# Binding a mixed surface on a putative pre-16S rRNA nuclease

How can one small protein cover nonpolar side chains while satisfying the backbone groups and charges around them? This site on a putative pre-16S rRNA nuclease from Salinisphaeraceae posed that problem, with valines and a tryptophan lying among polar strands and charged loops.

Target sequence: MPDSGPPDVVLGFDFGMRRIGVAVGSGVSGSAQALTTLHHSGDGPDWAAVRRLVGEWRPQALVVGLPLLESGEEQPITGHARWFMRELGAQFNLPIHQADERFTSTEALARLRTERASGARRKRLSKGDTDAMAAQIILETWLISHRDG

Starting minibinder, 82 residues: SLRELARALRAARREFLRRLRAFLRRPRGSVGTFTIRIDVPGFSFEFRLRHVDDDDDDEDEARRRAFRAQLEALREWRRRRQ

Co-folded model of the target and the binder:
């Protein structure tokens, strides 16, 4: 029987109005790594890119950040994130988990500023860079909360 | 043990990032090699990165490549222990 700890490999998604930040995580180490940011088209999410990432990394589960207000109340994008979770479940037959992403954008920006300070060639971060780091933080947090060791 | 492996993996990742960041502060045109080695009972892994350019895309690619290599090694380790 599989152990009760987190899956060995997971993909995480920071779903937003225009973009999806993507990261991969290890349930063995509890670490995560930002991968990329996908841009929506007129037809919605870039499902070809999502399928490519799932094929490449072969995760055992998917994690989606749920964009709640700081109060914990839902907002319109929350419904779109829930729809995205349902579509992932329909396409991949993998466990889909939600994660609280409140405050992760602020932390993502702070971490990117620290990482980029040594390479003082770029003064600005793109919103795509922030989205991918937010996905990494979502996964790091999720892995900690599911660690049993 | 699994806990010991997890600690070693986190330490190796911290060291890799520290060395990569230090390398990026070198003069332009510098060539470097980074090696990450993990040796614990039952698991041995080495990842080598031969060349790293000094822009952000190269650092991000190096981080992704190292993480992929680690995951692949862990899959093989898990398979042998099933």
């Amino acid at each position: 029987m599989p152990d009760s700890g987190p899956p060995d490999v997971v993909l995480g998604f920071d779903f937003g109005m225009r973009r999806i930040g993507v990261a991969v995580g290890s349930g063995v180490s509890g670490s995560a790594q930002a991968l990329t940011t996908l841009h929506h088209s007129g037809d919605g999410p870039d499902w070809a890119a999502v399928r490519r990432l799932v094929g490449e990394w072969r995760p055992q589960a998917l994690v989606v950040g749920l964009p709640l207000l700081e109060s914990g109340e839902e907002q319109p994008i929350t419904g779109h994130a829930r729809w995205f979770m349902r579509e992932l479940g329909a396409q991949f037959n993998l466990p889909i988990h939600q994660a609280d992403e409140r405050f992760t954008s602020t932390e993502a920006l702070a971490r990117l500023r620290t990482e980029r300070a040594s390479g003082a060639r770029r003064k600005r971060l793109s919103k795509g860079d922030t989205d991918a780091m937010a996905a990494q933080i979502i996964l790091e947090t999720w892995l900690i909360s599911h660690r049993d060791g | 043990s699994l806990r010991e492996l997890a600690r070693a993996l986190r330490a190796a990742r911290r060291e890799f990032l520290r060395r990569l960041r230090a390398f990026l502060r070198r003069p332009r045109g510098s060539v470097g090699t980074f090696t990450i080695r993990i040796d614990v009972p039952g698991f041995s892994f080495e990842f080598r990165l031969r060349h790293v350019d000094d822009d952000d895309d190269d650092e991000d690619e190096a981080r992704r490549r190292a993480f992929r290599a680690q995951l692949e090694a862990l899959r093989e380790w898990r398979r042998r222990r099933q």

All structures and binding effects here were computed, not measured. Each round mutated the parent, meaning the best design so far, which was initially the starting sequence.

## 1. p.Leu5Gln + p.Leu71Asn + p.Leu74Tyr

Binder Leu5 and Leu74 rested on target Val28, and binder Leu71 on target Val9, Ser26 and Trp57. With these mutations, the binder was predicted to hold the target far less firmly. No reliable pose emerged, possibly because polar groups had entered nonpolar contacts.

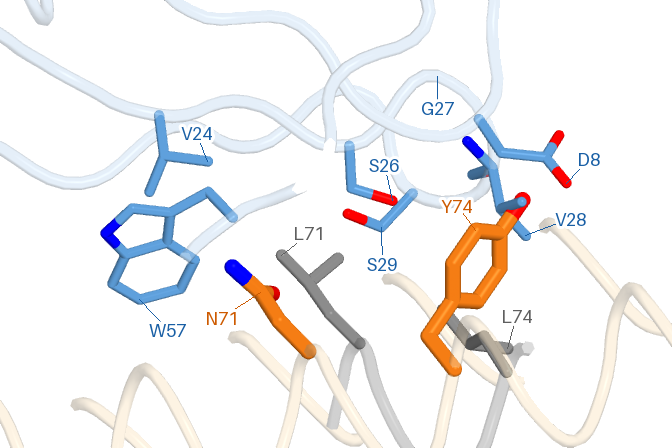
Binder p.Leu71Asn and p.Leu74Tyr overlaid on the parent's pose near target Val28 and Trp57, with old side chains gray, new ones orange and target residues blue. Only one of the repeated predictions is pictured each time, with dashes for its possible hydrogen bonds; the text counts only contacts that most of the models share.

## 2. p.Asp60Lys + p.Arg68Val + p.Gln70His

Binder Arg68 lay against target Trp57 and formed a salt bridge with Glu56. Binder Gln70 grazed target Ser29, while Asp60 had no consistent partner. This variant's predicted hold was much weaker. Its placement was uncertain, and no single mutation could be blamed.

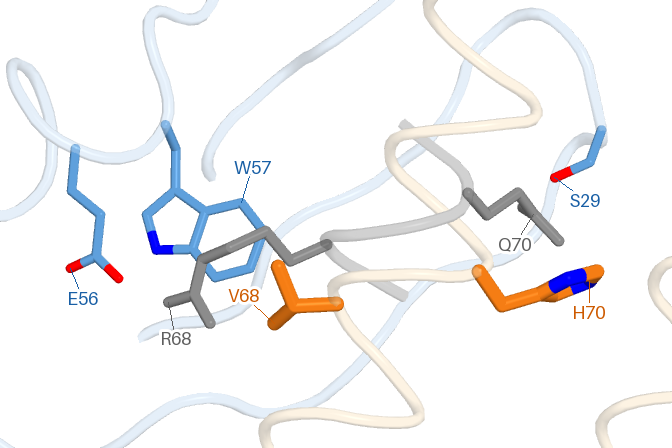
Binder p.Arg68Val and p.Gln70His overlaid on the parent's pose near target Ser29, Glu56 and Trp57.

## 3. p.Arg10Lys

Binder Arg10 touched target Ser29, hydrogen-bonded to its backbone and sat near the like-charged Arg147. The mutant was predicted to roughly match the parent, which was retained. Lysine kept the Ser29 packing but lost both the bond and the close approach to Arg147, changes that may have been minor or offsetting.

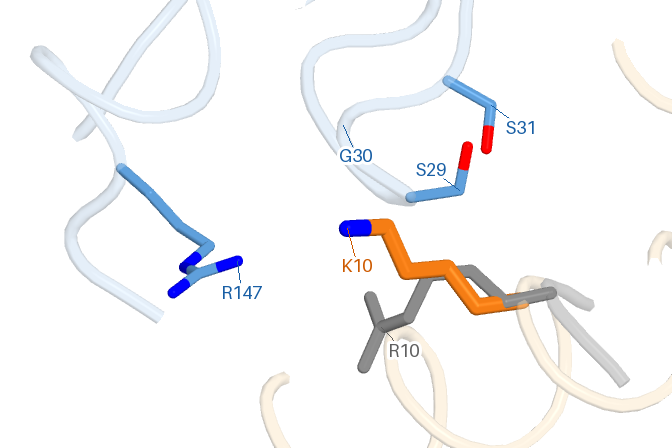
Binder p.Arg10Lys beside target Ser29 and Arg147.

## 4. p.Leu5Arg + p.Leu71Lys + p.Arg75Lys

The binder's two leucines covered target Val28, Val9 and Trp57, and its Arg75 hydrogen-bonded to the backbone of target Trp57 and Arg58. With these mutations, the modelled grip was far looser. No dependable pose was found; burying charge on nonpolar surface was a plausible cost.

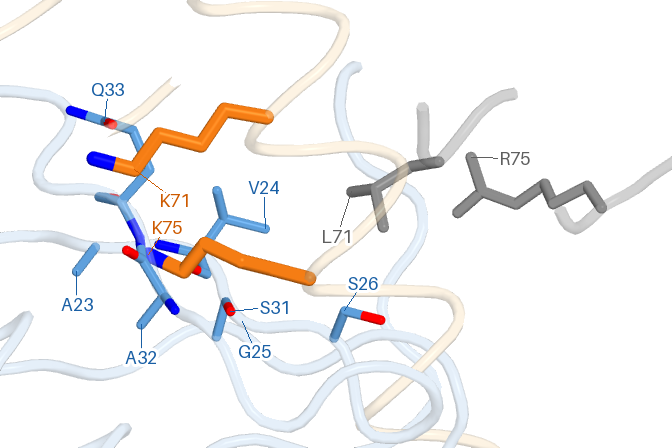
Binder p.Leu71Lys and p.Arg75Lys overlaid on the parent's pose near target Val24 and Ser26.

## 5. p.Arg25Tyr

Binder Arg25, in the first helix, only brushed target Ser118. In the variant, the computed hold was much weaker. Tyrosine packed on target Gly119 and Ala120, while binder Leu5 left target Val28. These contacts did not readily explain so large a loss.

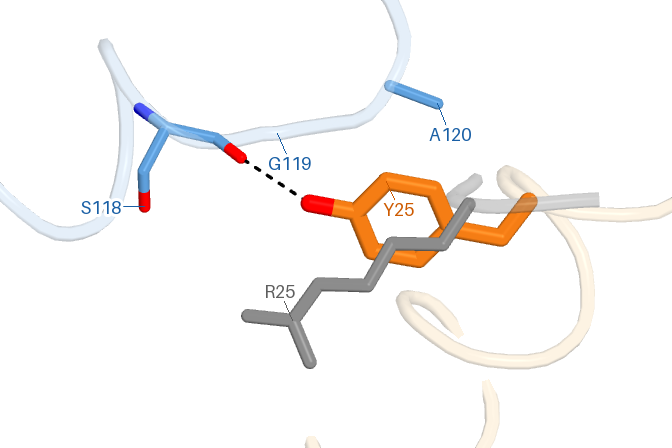
Binder p.Arg25Tyr beside target Ser118, Gly119 and Ala120.

## 6. p.Arg68Leu + p.Leu71Asp + p.Arg78Lys

Binder Arg68 and Arg78 formed salt bridges with target Glu56 and Asp8 respectively, and binder Leu71 covered target Val9 and Trp57. The mutant was predicted to underperform the parent badly. It had no convincing pose. A carboxylate stripped of water at position 71 was one suspect.

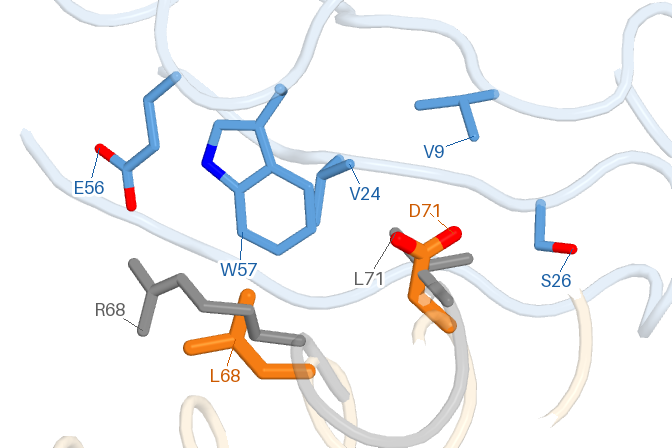
Binder p.Leu71Asp and p.Arg68Leu near target Val9, Glu56 and Trp57.

## 7. p.Ala6Tyr

Binder Ala6 lightly touched target Val28 and Ser29. With tyrosine, the binder was expected to hold the target far less firmly. The ring reached target Ser29 and Arg147, and binder Arg10 moved its backbone hydrogen bond from target Ser29 to Gly30. The added bulk may have disturbed the seating of the first helix.

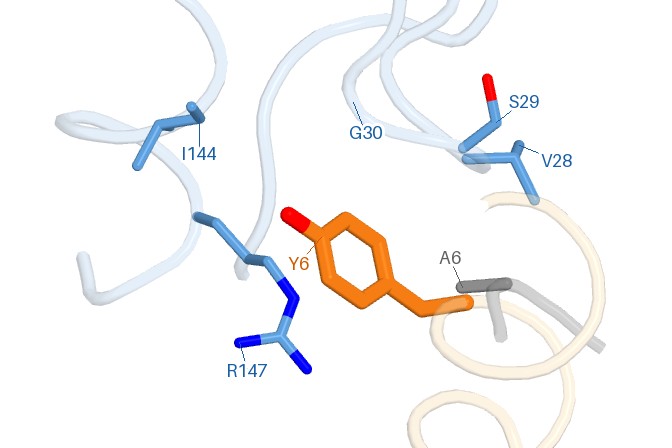
Binder p.Ala6Tyr near target Val28, Ser29 and Arg147.

## 8. p.Phe67Gln

Binder Phe67, in the second helix, spread across target Val24, Gly25, Ser31, Ala32 and Gln33. The variant's predicted hold was far weaker. This mutation alone left no credible pose, suggesting that a flexible amide could not replace a flat, nonpolar ring on these strands.

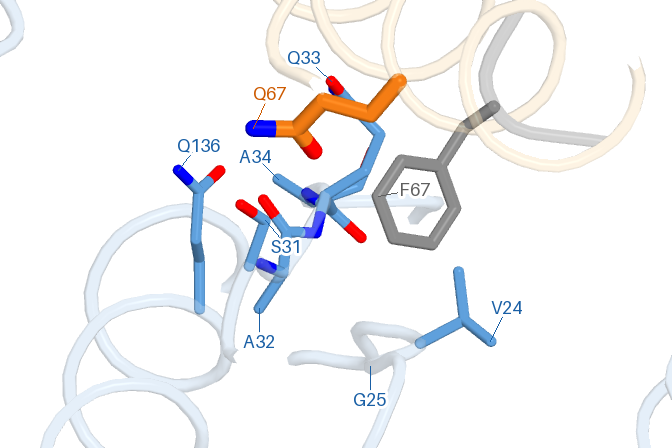
Binder p.Phe67Gln overlaid on the parent's pose near target Val24, Gly25 and Ser31 to Gln33.

## 9. p.Arg64Gln

Binder Arg64 leaned on target Leu35. The mutant about equalled the parent in predicted binding and was not carried forward. Glutamine packed on target Gln33 and Leu35 and hydrogen-bonded to the latter's backbone, so a positive charge seemed unnecessary here.

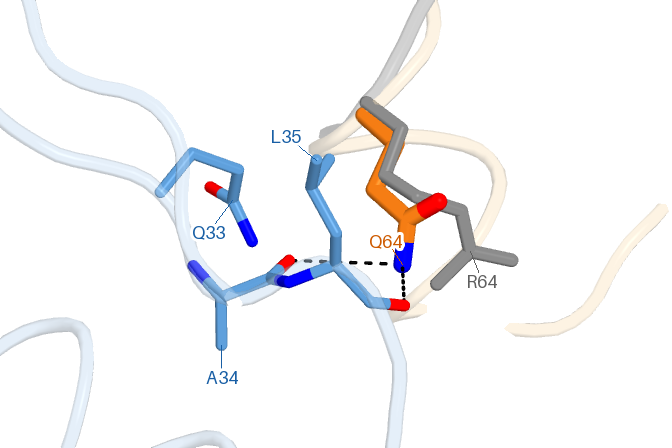
Binder p.Arg64Gln beside target Gln33 and Leu35.

## 10. p.Arg68Ala

Binder Arg68 lay across target Glu56 and Trp57, pairing with the glutamate's charge. With alanine, the binder was predicted to hold the target much more firmly, and it became the parent.

Ala68 still touched target Trp57. Binder Leu2 and Ala6 now packed on target Val28 in place of Leu5, and binder Asp60 paired with target Arg116. A small side chain may have let the helices settle better, outweighing the lost salt bridge. The larger valine and leucine had been tried only alongside other mutations.

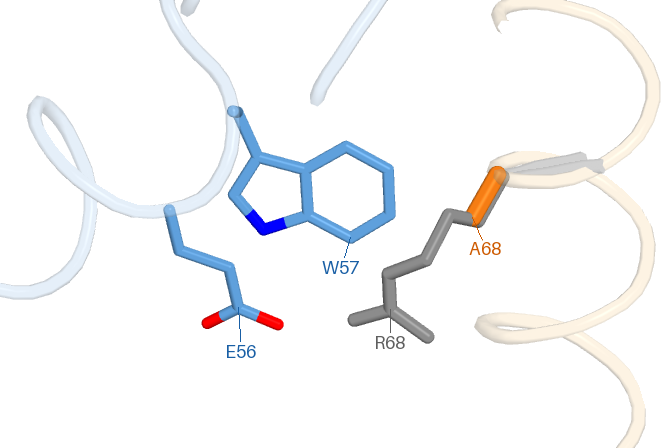
Binder p.Arg68Ala beside target Glu56 and Trp57.

## 11. p.Arg13Lys + p.Leu24Phe + p.Phe67Trp

Binder Arg13 hydrogen-bonded to target Gln33 and the Ala32 backbone, binder Leu24 grazed target Ala120, and binder Phe67 covered the strands. The variant's modelled hold was much weaker. No trustworthy pose remained. Lysine offers fewer hydrogen-bond donors and tryptophan needs more room, but neither effect was isolated.

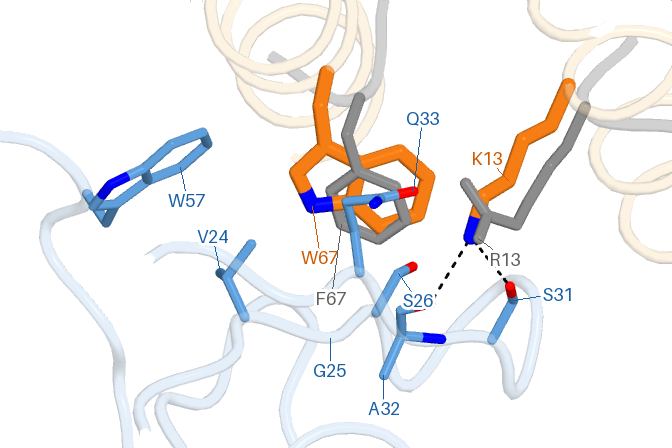
Binder p.Phe67Trp and p.Arg13Lys near target Val24, Ala32 and Gln33.

## 12. p.Arg10Thr + p.Asp54Phe + p.Leu74Arg

Binder Arg10 bonded to target Ser29, binder Asp54 paired with target Arg121, and binder Leu74 touched target Asp8 and Val28. The mutant was predicted to fall far short of the parent. It could not be placed reliably, perhaps because both a salt bridge and a nonpolar contact had been disrupted.

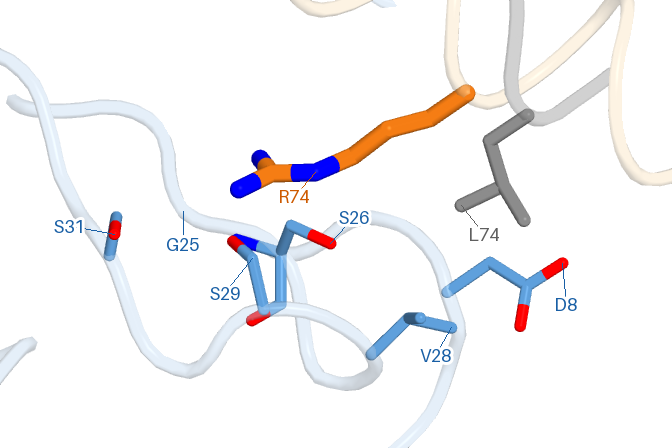
Binder p.Leu74Arg overlaid on the parent's pose near target Asp8 and Val28.

## 13. p.Leu2Val + p.Leu74Glu + p.Arg75His

Binder Leu2 and Leu74 shared target Val28, while binder Arg75 bonded to the target's Trp57 backbone. With these mutations, the computed grip was far looser. The pose shifted: binder Glu74 kept the Val28 contact and bonded to target Ser26, but binder Val2 and His75 had no lasting partners. New hydrogen bonds apparently did not repay the losses.

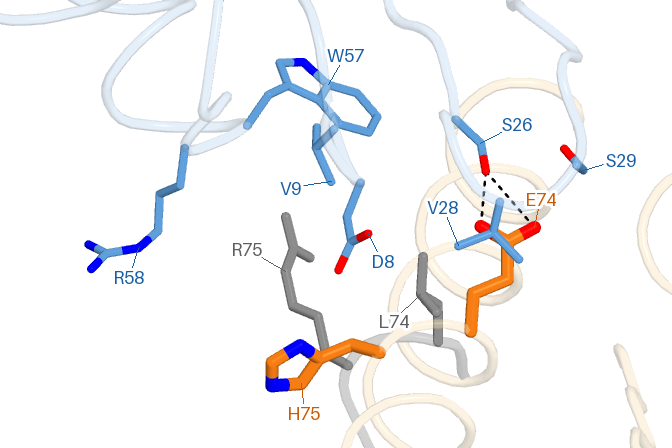
Binder p.Leu74Glu and p.Arg75His near target Ser26, Val28 and Trp57.

## 14. p.Arg21Ala + p.Asp53Leu + p.Leu71Val

Binder Arg21 skimmed target Glu115, binder Asp53 had no regular partner, and binder Leu71 packed on target Val9 and Trp57. The variant's predicted hold was stronger, and it became the parent.

Val71 preserved both contacts. Binder Ala21 met target Ala120 and binder Leu53 met target Arg122, while binder Arg26 and Glu59 gained hydrogen bonds to Arg122. Closer engagement of this target loop probably helped, though no mutation could be credited individually.

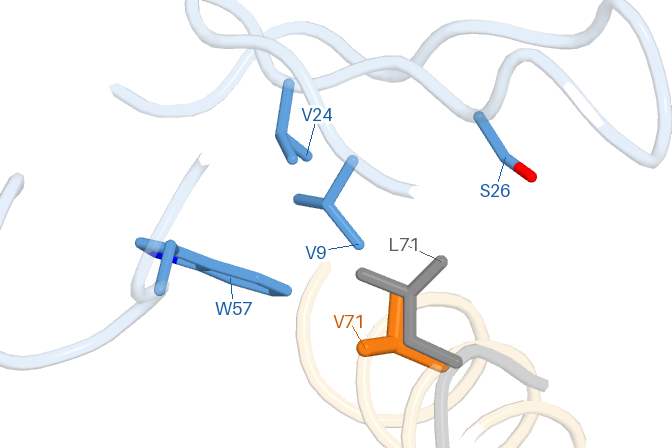
Binder p.Leu71Val beside target Val9 and Trp57.

## 15. p.Trp77Tyr

Binder Trp77 made no persistent contact with the target. The mutant was predicted to be about level with the parent, which stayed. Tyrosine likewise found no partner, and binder Arg78's lost packing on target Asp8 seemed to matter little.

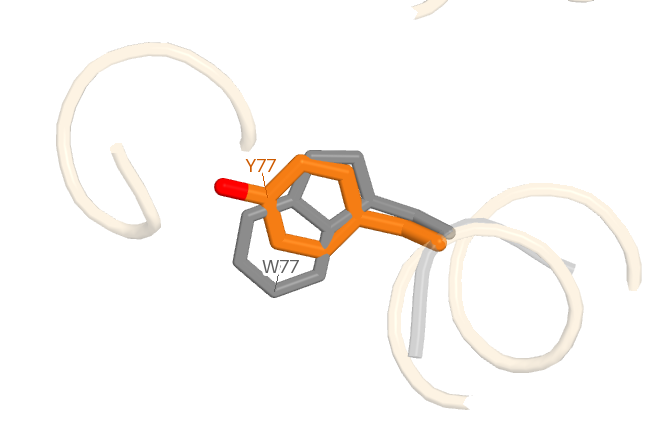
Binder p.Trp77Tyr, with no target residue close enough to draw.

## 16. p.Arg10Gly + p.Arg26Ser + p.Arg63His

Binder Arg10 touched target Ser29, the backbone of binder Arg26 bonded to target Arg122, and binder Arg63 bonded to the target's Ala120 backbone. With these mutations, the binder was expected to hold far less firmly. Its pose was unresolved. Glycine may have loosened the first helix, or histidine fallen short of the loop.

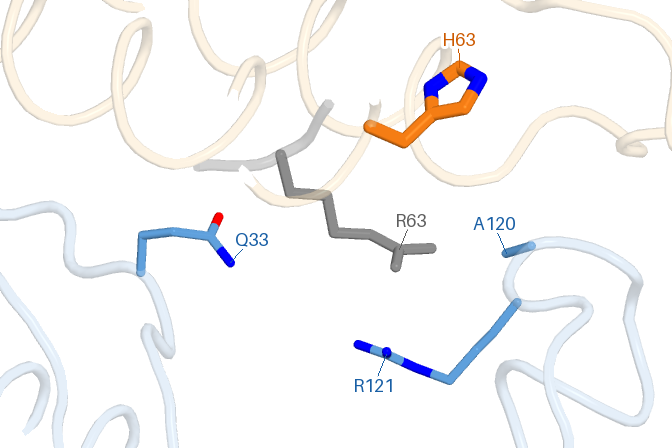
Binder p.Arg63His overlaid on the parent's pose near target Gln33, Ala120 and Arg121.

## 17. p.Arg25Asp + p.Leu74Phe + p.Arg75Tyr

Binder Arg25 touched target Gly119, binder Leu74 met target Asp8 and Val28, and binder Arg75 bonded to the backbone of target Trp57 and Arg58. The variant's predicted hold was much weaker. No clear pose appeared; crowding by adjacent rings and lost hydrogen bonds were possible causes.

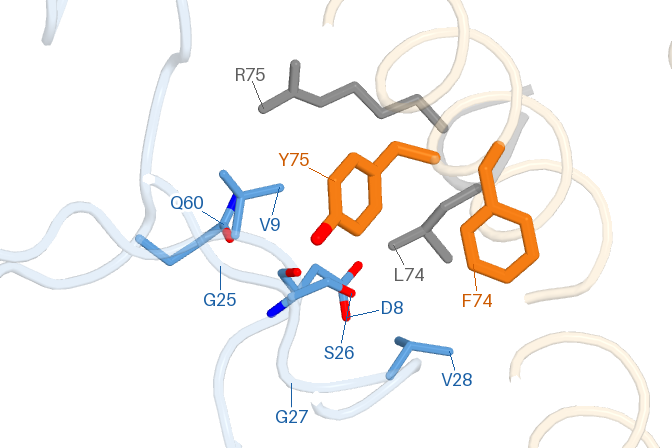
Binder p.Arg75Tyr and p.Leu74Phe overlaid on the parent's pose near target Asp8 and Val28.

## 18. p.Leu49Gln

Binder Leu49, in the second strand, had no stable target contact. The mutant approximately matched the parent in modelled binding and was not adopted. Glutamine also stayed clear, consistent with a position outside the interface.

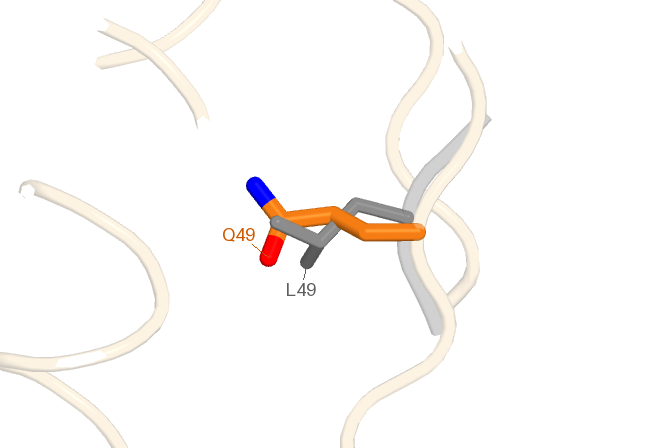
Binder p.Leu49Gln, with no target residue within drawing range.

## 19. p.Ala21Tyr + p.Glu59Asp + p.Arg63Asn

Binder Ala21 and Arg63 contacted target Ala120, while binder Glu59 lay along target Arg121 to Lys123, bonding to the backbone. With these mutations, the binder was predicted to hold far less firmly. Binder Tyr21 and Asn63 turned to target Glu115 and Gln33 respectively, and binder Asp59 formed salt bridges with target Arg116 and Arg121. Those charge pairs apparently could not replace the fit to the loop's backbone.

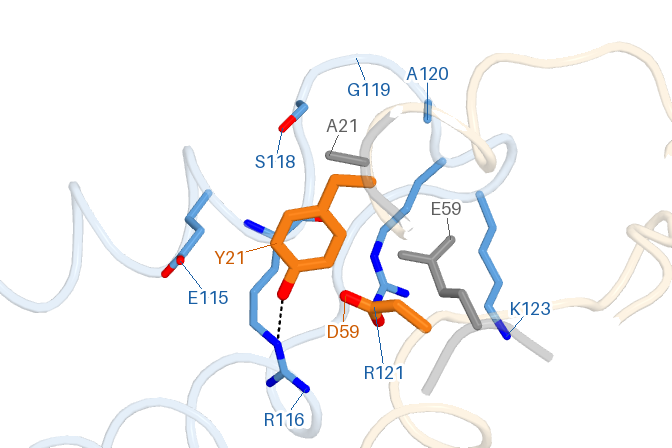
Binder p.Glu59Asp and p.Ala21Tyr near target Glu115, Arg116 and Arg121.

## What the predictions favored

The best design came from round 14 and carried p.Arg21Ala + p.Asp53Leu + p.Arg68Ala + p.Leu71Val. It had a confidently modelled interface and far better predicted binding than the start.

Final sequence: SLRELARALRAARREFLRRLAAFLRRPRGSVGTFTIRIDVPGFSFEFRLRHVLDDDDDEDEARRRAFAAQVEALREWRRRRQ

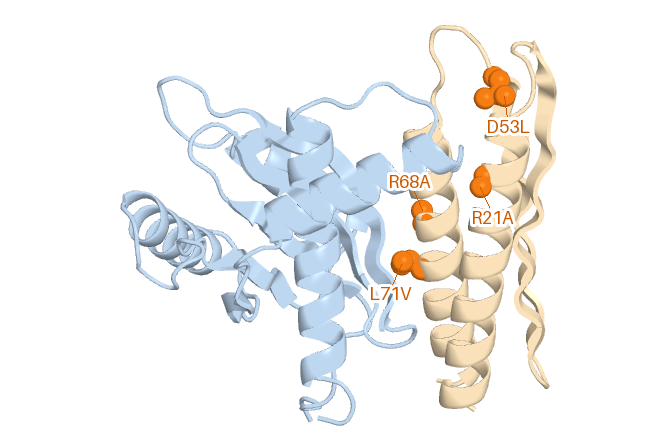
The final complex, with the target pale blue, the binder pale orange and the mutated side chains as orange spheres.

The predictions favored a nonpolar center: binder Phe67 on the target's strands, small Ala68 against target Trp57, and an aliphatic residue at binder position 71 over target Val9. Binder Leu2, Ala6 and Leu74 enclosed target Val28.

Around this center, the favored design hydrogen-bonded to the target's backbone through binder Arg13, Glu59, Arg63 and Arg75, and paired binder Arg78 with target Asp8. Binder Ala21 and Leu53 packed on the target's Ala120 to Arg122 loop. Evidence for these positions came from contacts and combined mutations. Binder positions 10, 49, 64 and 77 each tolerated a single substitution.

The predictions argued most directly against glutamine at binder position 67, tyrosine at 6 or 25, and arginine at 68. Less directly, they disfavored polar residues at 71 and exchanging backbone hydrogen bonds for salt bridges.